# Design review: a minibinder against rubrerythrin

The target is rubrerythrin from Haloarculaceae.

Target sequence: MEQSQTYRCDGCGSEYRVLGEPRPKIVCRDCEREATLSGTAAAQRAYHIGYTRYREARRQLSDALATVEDGEMALARGGFDSAAADFEESVEEFTTTVREADDDSLTELAERARKKATCLWQAAEWLSGMTYASEQGESTQASQYRHDAENRLQAATEYGTVSSPEELLQTAETEVQSDT

Starting binder: MEYTRADYLEARRIYRRAKAENPDPSPELFALRRRVVNIAFELDFGPGAASMRYPGDYDLSFSELREVLNSNA

Here is the predicted structure of the unmutated complex.
């Protein structure tokens, strides 16, 4: 059973329905510029990318916390900075999901994921600052950064577990896109 | 105090310029980054959110923080 995808040309604004697998872009039939995936397929693709970045960022944040516990502040700071960057990217992708989604269920899930990722992004930023302050012997500033990070982690718990793309996508659409 | 997206973009521009001029970590760079981070948070969660104390456990060890993070996916 073939799925159709909607695209909008970046150049001329023409809209197309094209049979086949969702792709980020296709060649516009009218002006030969690029046409970008839009609507439900765009939202689902963005959610997948956002979730992948979110999971990677969580691993980096967890590893950096263990590194701090081992006393390696400079190494931990690199990990917190990497986690913060990946969380920020996930927030951008979940924002795209909210913009392109055509149903309230996906919109609500992506909004919650975006807010949770924002909290974790900010926690990673504060923990990075804490490692710097610790290395400079600025214990009051380090304590303030740590408290701010704890507050962001507690705020994140308000948003529950971020659902995986498999829980959101129909099996046929997911299976057809053979992971390459 | 309510922030706008323009406030966020201005704070970010100031931080990025300061970082480009003096990329080494410093108290001044962290203060500028703290402002960017707080504005971004309040844009998403509403006025005053950056200063709100959320319910939960505080004064946790780093091992306990890691457990909280890992158990709340």
């Amino acid at each position: 059973m073939e799925q159709s995808q909607t695209y909008r040309c970046d150049g001329c604004g023409s809209e197309y329905r094209v049979l086949g697998e969702p792709r980020p872009k296709i060649v516009c039939r009218d002006c030969e510029r690029e046409a970008t995936l839009s609507g439900t397929a765009a939202a689902q693709r963005a959610y997948h990318i956002g979730y992948t970045r979110y999971r990677e960022a969580r691993r980096q944040l967890s590893d950096a916390l263990a590194t701090v516990e081992d006393g390696e502040m400079a190494l931990a700071r690199g990990g917190f900075d990497s986690a913060a960057a990946d969380f920020e990217e996930s927030v951008e992708e979940f924002t795209t999901t909210v913009r392109e989604a055509d149903d309230d269920s996906l919109t609500e899930l992506a909004e919650r994921a975006r807010k949770k990722a924002t909290c974790l992004w900010q926690a990673a930023e504060w923990l990075s600052g804490m490692t710097y302050a610790s290395e400079q012997g600025e214990s009051t500033q380090a304590s303030q950064y740590r408290h701010d990070a704890e507050n962001r982690l507690q705020a994140a718990t308000e948003y529950g577990t971020v659902s995986s793309p498999e829980e959101l996508l129909q099996t046929a659409e997911t299976e057809v896109q053979s992971d390459t | 105090m309510e922030y706008t997206r323009a406030d966020y973009l201005e704070a970010r521009r100031i931080y990025r310029r300061a970082k480009a001029e003096n990329p080494d970590p410093s108290p001044e760079l962290f203060a500028l980054r703290r402002r960017v981070v707080n504005i971004a948070f309040e844009l998403d969660f509403g006025p005053g959110a950056a200063s709100m104390r959320y319910p939960g456990d505080y004064d946790l060890s780093f091992s306990e923080l890691r457990e909280v993070l890992n158990s709340n996916a």

All structures and binding effects here are computed, not measured, and may be mistaken.

Mutant 1. A73E changes the binder's last residue, whose backbone hydrogen-bonds to target Tyr54. Versus the starting design, it is predicted to bind about equally well. Glu73 keeps that bond and adds a salt bridge to target Arg55, but a mobile chain end may gain little from it. The start remains the working design.

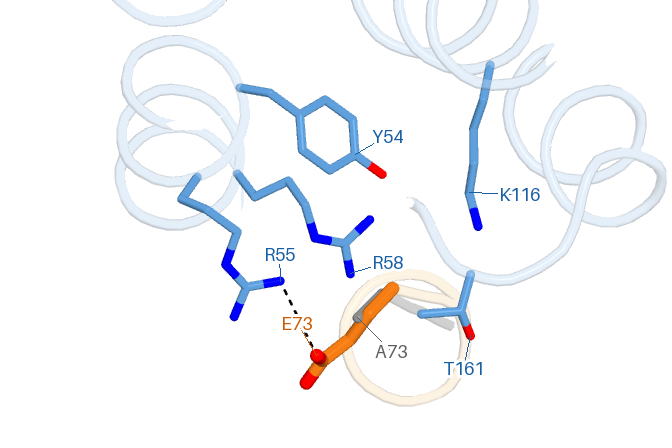
A73E is shown near target Tyr54, Arg55 and Arg58, with the old side chain gray, the new one orange and target residues blue. Only one of the repeated predictions is pictured each time, with dashes for its possible hydrogen bonds; the text goes by what most predictions agree on, which may be fewer bonds.

Mutant 2. N38S+A40M+L69D alters Asn38 and Ala40 in helix 2, which contact target Arg152 and Trp121 respectively, and Leu69 in helix 3, which rests against target Arg58, Leu61, Ser62 and Leu120. According to the prediction, the binder becomes far worse at holding the target. Asp69 pairs with target Arg58 but leaves Leu120, Ser38 loses the hydrogen bond to Arg152, and Met40 keeps Trp121. A charge among leucines is a plausible cost, though not isolated here.

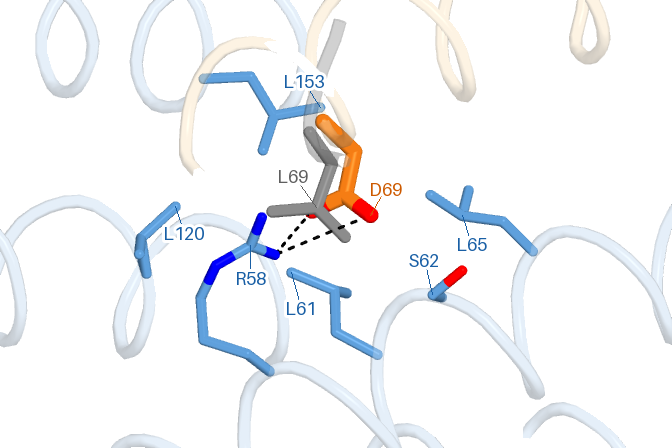
L69D is shown with target Arg58, Leu61 and Leu120.

Mutant 3. S63N changes a helix 3 serine that grazes target Glu69. Per the model, it probably leaves recognition of the target intact. Asn63 lies more fully against that glutamate, apparently to little benefit, and is not kept.

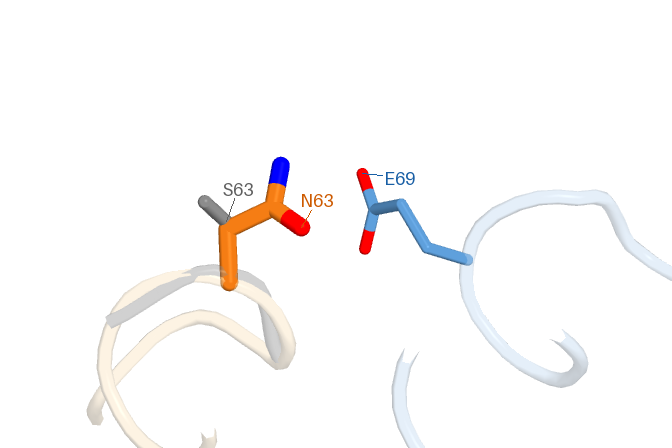
S63N is shown beside target Glu69.

Mutant 4. F30M+R53G+L69R replaces Phe30, which lies on target Gly129, Tyr132 and Tyr145, loop residue Arg53, which brushes target Asn151, and Leu69 again. This binder should bind far less avidly than the working design. No reliable complex emerges, so contacts cannot explain the result.

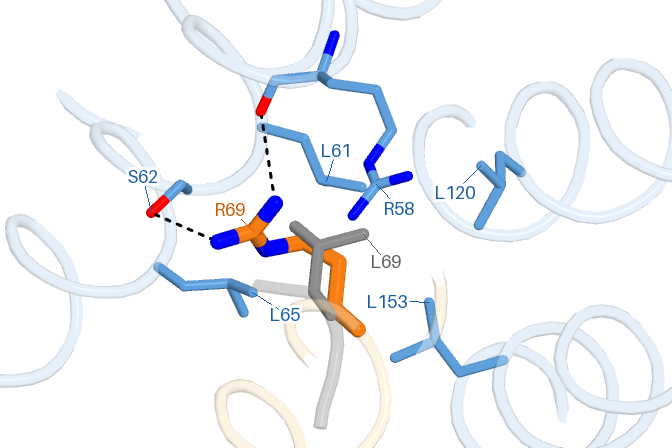
The L69R site is shown with target Arg58, Leu61 and Leu120.

Mutant 5. F41D+R53A+F62L changes Arg53 and two phenylalanines: Phe41 in helix 2 meets target Cys119, Gln122 and Arg152, and Phe62 in helix 3 meets target Val68, Met130 and Arg146. If tested, this mutant should come out far behind the working design. Asp41 forms a salt bridge with target Arg152, while Leu62 no longer reaches Met130. Burying an acid or shrinking position 62 could be responsible.

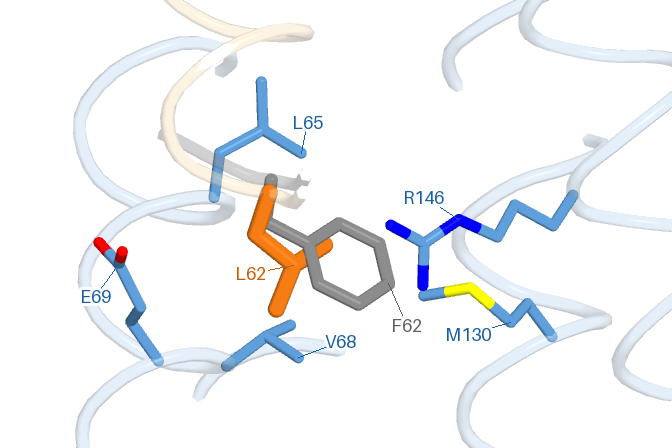
F62L is shown with target Val68, Met130 and Arg146.

Mutant 6. F41G alone removes the ring that meets target Cys119, Gln122 and Arg152. Versus the working design, it is predicted to bind better. Gly41 makes little contact, but binder Arg5 and Arg33 gain salt bridges to target Glu92 and Asp81, and binder Pro27 reaches target Tyr132. Losing bulk may let the helices settle more favorably. This becomes the working design.

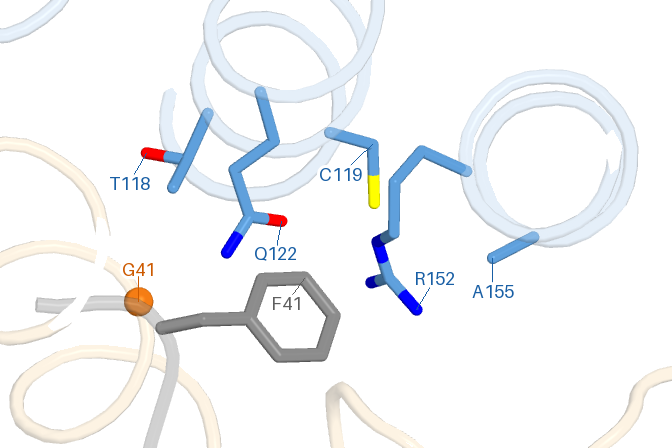
F41G is shown with target Cys119, Gln122 and Arg152.

Mutant 7. L65Y changes a helix 3 leucine that touches target Leu65, Glu150 and Leu153. According to the prediction, the binder is no better or worse at holding the target. Tyr65 retains those neighbors and hydrogen-bonds to target Arg146 and Glu150, perhaps only repaying the cost of taking its hydroxyl out of water. The leucine stays.

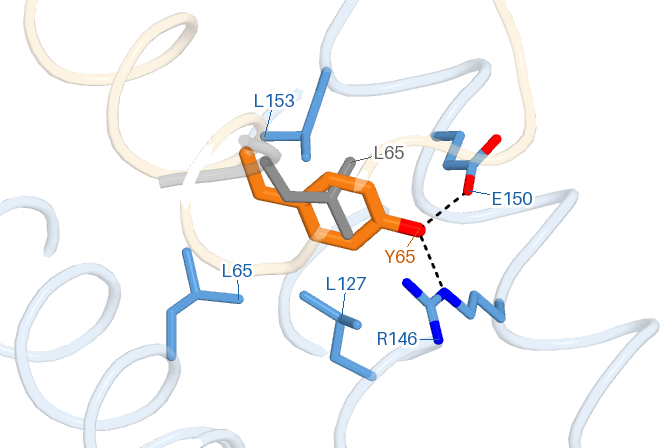
L65Y is shown with target Arg146, Glu150 and Leu153.

Mutant 8. D44V+M52Q+N70D replaces Asp44 in helix 2, which pairs with target Arg114 and hydrogen-bonds to Thr118; loop residue Met52, whose backbone bonds to target Asn151; and Asn70 in helix 3, which skims target Arg58 and Ser62. Per the model, the combination probably enhances recognition. Val44 keeps the packing against target Arg114, Lys115 and Thr118 without the polar bonds, Gln52 loses its backbone bond, and Asp70 hydrogen-bonds to target Ser62. Nonpolar packing may suffice at position 44, but the credit cannot be divided. All three mutations carry forward.

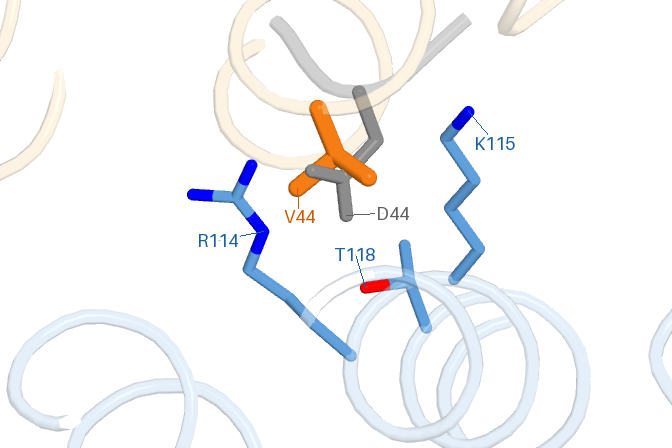
D44V is shown with target Arg114, Lys115 and Thr118.

Mutant 9. Y8F removes the helix 1 hydroxyl that bonds to target Glu88. This binder should bind about as avidly as the working design. Phe8 leans on target Trp121 and binder Arg12 pairs with Glu88, possibly offsetting the lost bond. Tyr8 is retained.

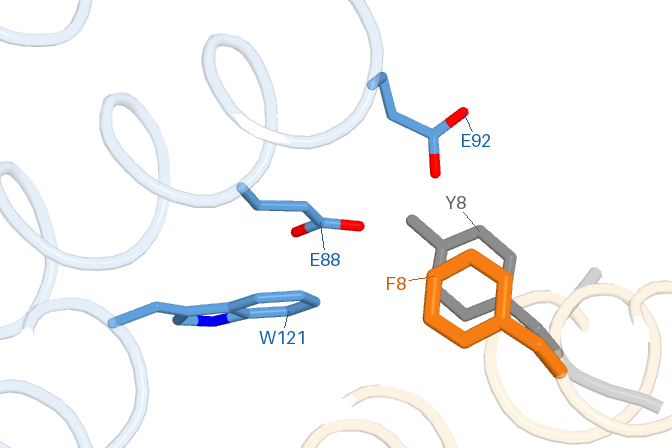
Y8F is shown with target Glu88, Glu92 and Trp121.

Mutant 10. Y58R+F62E+L69V changes loop residue Tyr58, lying on target Glu150 and Asn151, along with Phe62 and Leu69, which reach target Met130 and Leu120. If tested, it should come out behind the working design. Arg58 of the binder makes only glancing contact, Glu62 pairs with target Arg146 but approaches the like-charged Glu69, and Val69 misses target Leu120. Lost hydrophobic packing probably outweighs the new salt bridge.

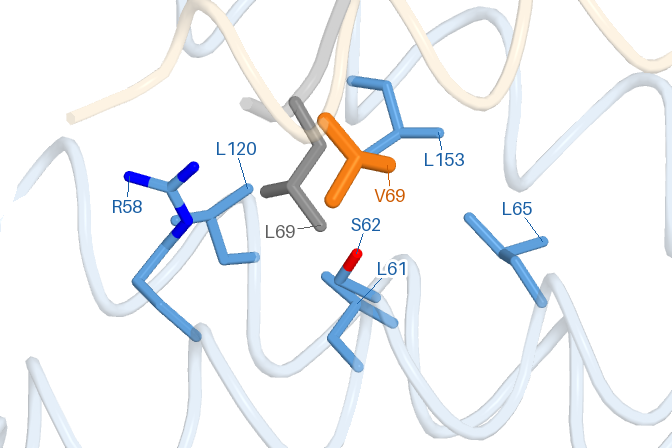
L69V is shown with target Leu61, Leu120 and Leu153.

Mutant 11. N38Y+F45V+L60H alters Asn38, now just brushing target Trp126; Phe45 in helix 2, set against target Lys115, Thr118, Cys119 and Tyr159; and loop residue Leu60, backbone-bonded to target Arg146. Versus the working design, predicted binding is worse. Tyr38 contacts little and His60 keeps the backbone bond, whereas Val45 gives up target Cys119 and Tyr159. The missing ring is the likeliest cause.

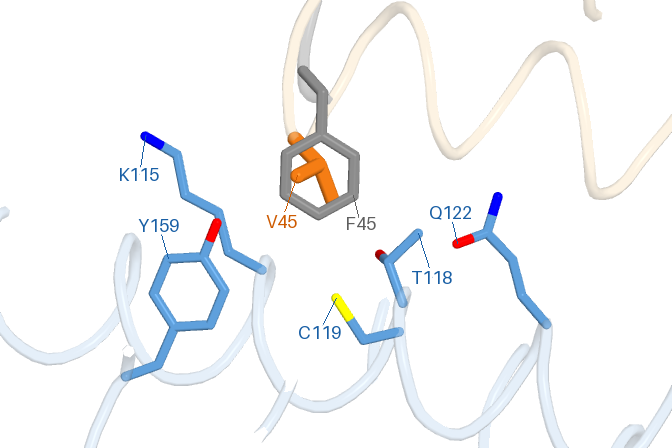
F45V is shown with target Lys115, Cys119 and Tyr159.

Mutant 12. R12L+R34D+A40L replaces Arg12, at the fringe of target Glu88; Arg34 in helix 2, which lies on target Trp126 and bonds to Tyr145; and Ala40, beside target Trp121. According to the prediction, the binder becomes worse at holding the target. Asp34 keeps Tyr145 but loses Trp126, Leu40 adds target Thr118, and Leu12 finds no lasting partner. Helix 1 also loses its bonds to target Glu88 and Glu92, so the cost may be shared.

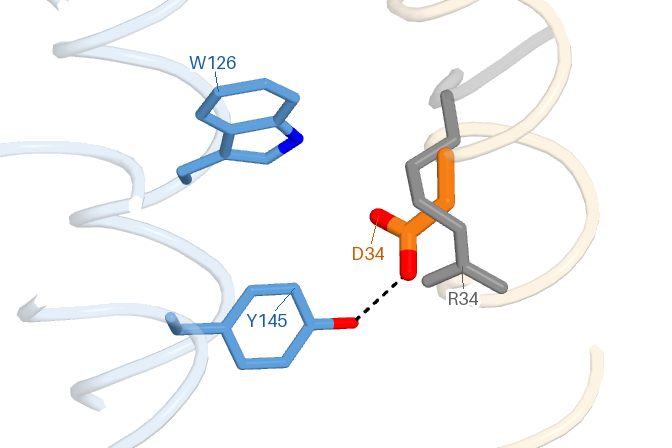
R34D is shown with target Trp126 and Tyr145.

Mutant 13. V44Q+R66L+L69Q changes Val44, on target Arg114, Lys115 and Thr118; Arg66, bonded to target Ser62 and Asp63; and Leu69, on target Leu61 and Leu120. Per the model, it probably impairs recognition severely. Gln44 adds a hydrogen bond to Arg114, but Leu66 takes over most of Leu69's former neighbors and Gln69 moves to target Lys116 and Thr157. This suggests that helix 3 slips from its seat.

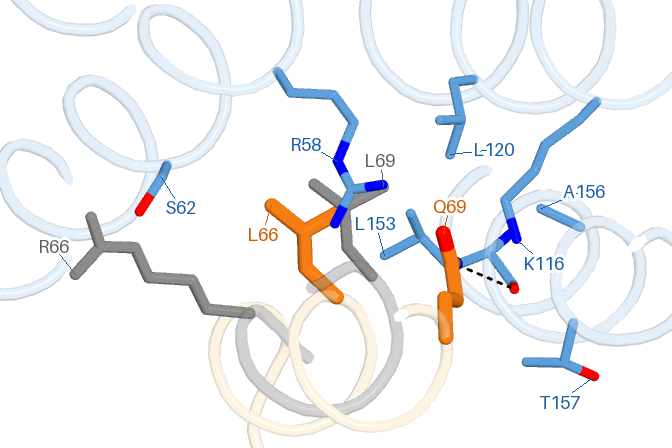
L69Q and R66L are shown near target Arg58, Ser62 and Lys116, with the old binder laid onto the new pose.

Mutant 14. V37M+F45D+L60H alters Val37 in helix 2, nestled among target Trp121, Gln122, Glu125 and Trp126, plus Phe45 and Leu60, which contact target Tyr159 and Arg146 respectively. This binder should bind less avidly than the working design. Met37 loses Trp121, Asp45 scarcely engages the target, and His60 again preserves its backbone bond. Lost packing along helix 2 is the probable reason.

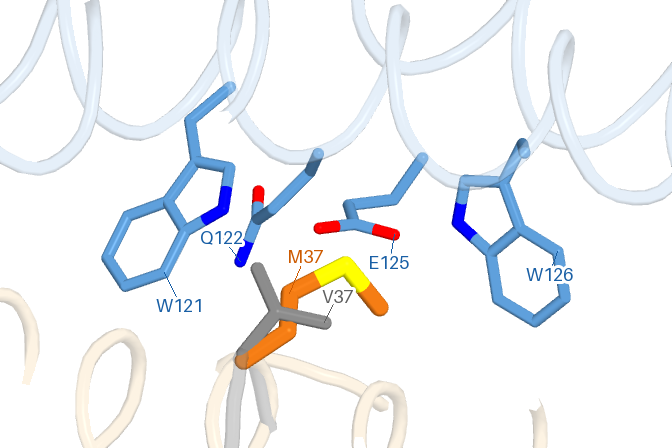
V37M is shown with target Trp121, Gln122, Glu125 and Trp126.

Mutant 15. R12V+F62V+L69I puts beta-branched residues at Arg12, near target Glu88; Phe62, on target Val68, Met130 and Arg146; and Leu69, on target Leu61 and Leu120. If tested, it should trail the working design. Val12 has no stable contact, Val62 trades the ring's partners for target Leu65 and Glu69, and Ile69 misses Leu120. Reach and shape seem to matter beyond hydrophobicity.

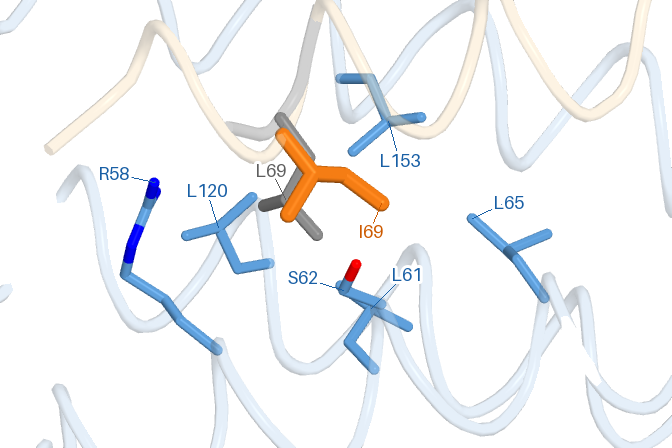
L69I is shown with target Leu61, Leu120 and Leu153.

Mutant 16. R34F+A50S+D57I changes Arg34, on target Trp126 and Tyr145, and two loop residues: Ala50, which grazes target Gln122, and Asp57, which has no regular partner. Versus the working design, it is predicted to bind better. Phe34 lies against target Glu125, Trp126 and Tyr145, Ser50 hydrogen-bonds to target Gln122 and through its backbone to Arg152, and Ile57 stays peripheral. Aromatic packing and a better anchored loop may both contribute. All three mutations are kept.

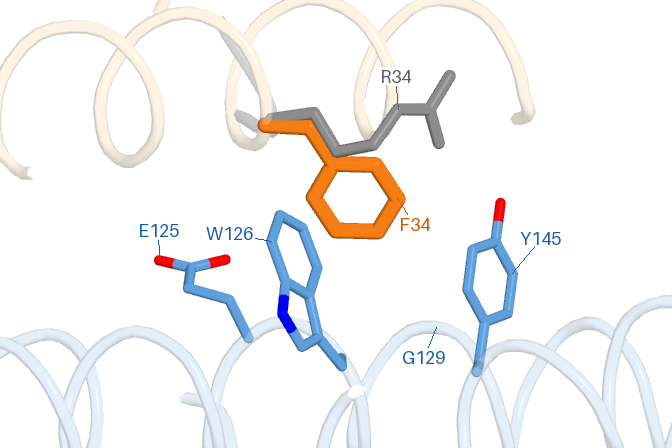
R34F is shown with target Glu125, Trp126 and Tyr145.

The best design is mutant 16, which carries R34F+F41G+D44V+A50S+M52Q+D57I+N70D and is predicted to bind far better than the start.

Final sequence: MEYTRADYLEARRIYRRAKAENPDPSPELFALRFRVVNIAGELVFGPGASSQRYPGIYDLSFSELREVLDSNA

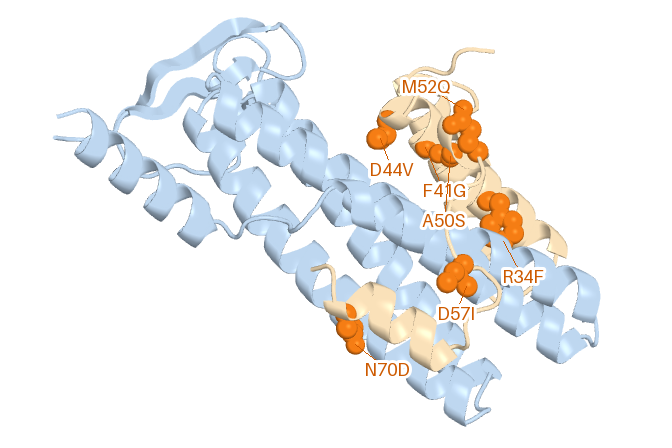
The final complex is shown with the target pale blue, the binder pale orange and side chains that differ from the start as orange spheres.

The predictions favor well-fitted nonpolar side chains on helices 2 and 3. On helix 2, that means Phe30 on target Tyr132, Phe34 and Val37 on target Trp126, Val44 on target Thr118, and Phe45 reaching target Cys119 and Tyr159. Position 41 does better with glycine than phenylalanine, the only gain traced to a single mutation. On helix 3, they favor Phe62 reaching target Met130 and Leu69 reaching target Leu120, with Arg66 and Asp70 hydrogen-bonding to target Ser62. Between the helices, a small polar Ser50 links to target Gln122.

The predictions disfavor shrinking or charging binder positions 45, 62 and 69, and an acid at 34, although this evidence all comes from combined mutations. Extra polar contacts at binder positions 65 and 73 bring no expected gain, and a new salt bridge appears to be a poor trade for the packing of Phe62 or Leu69.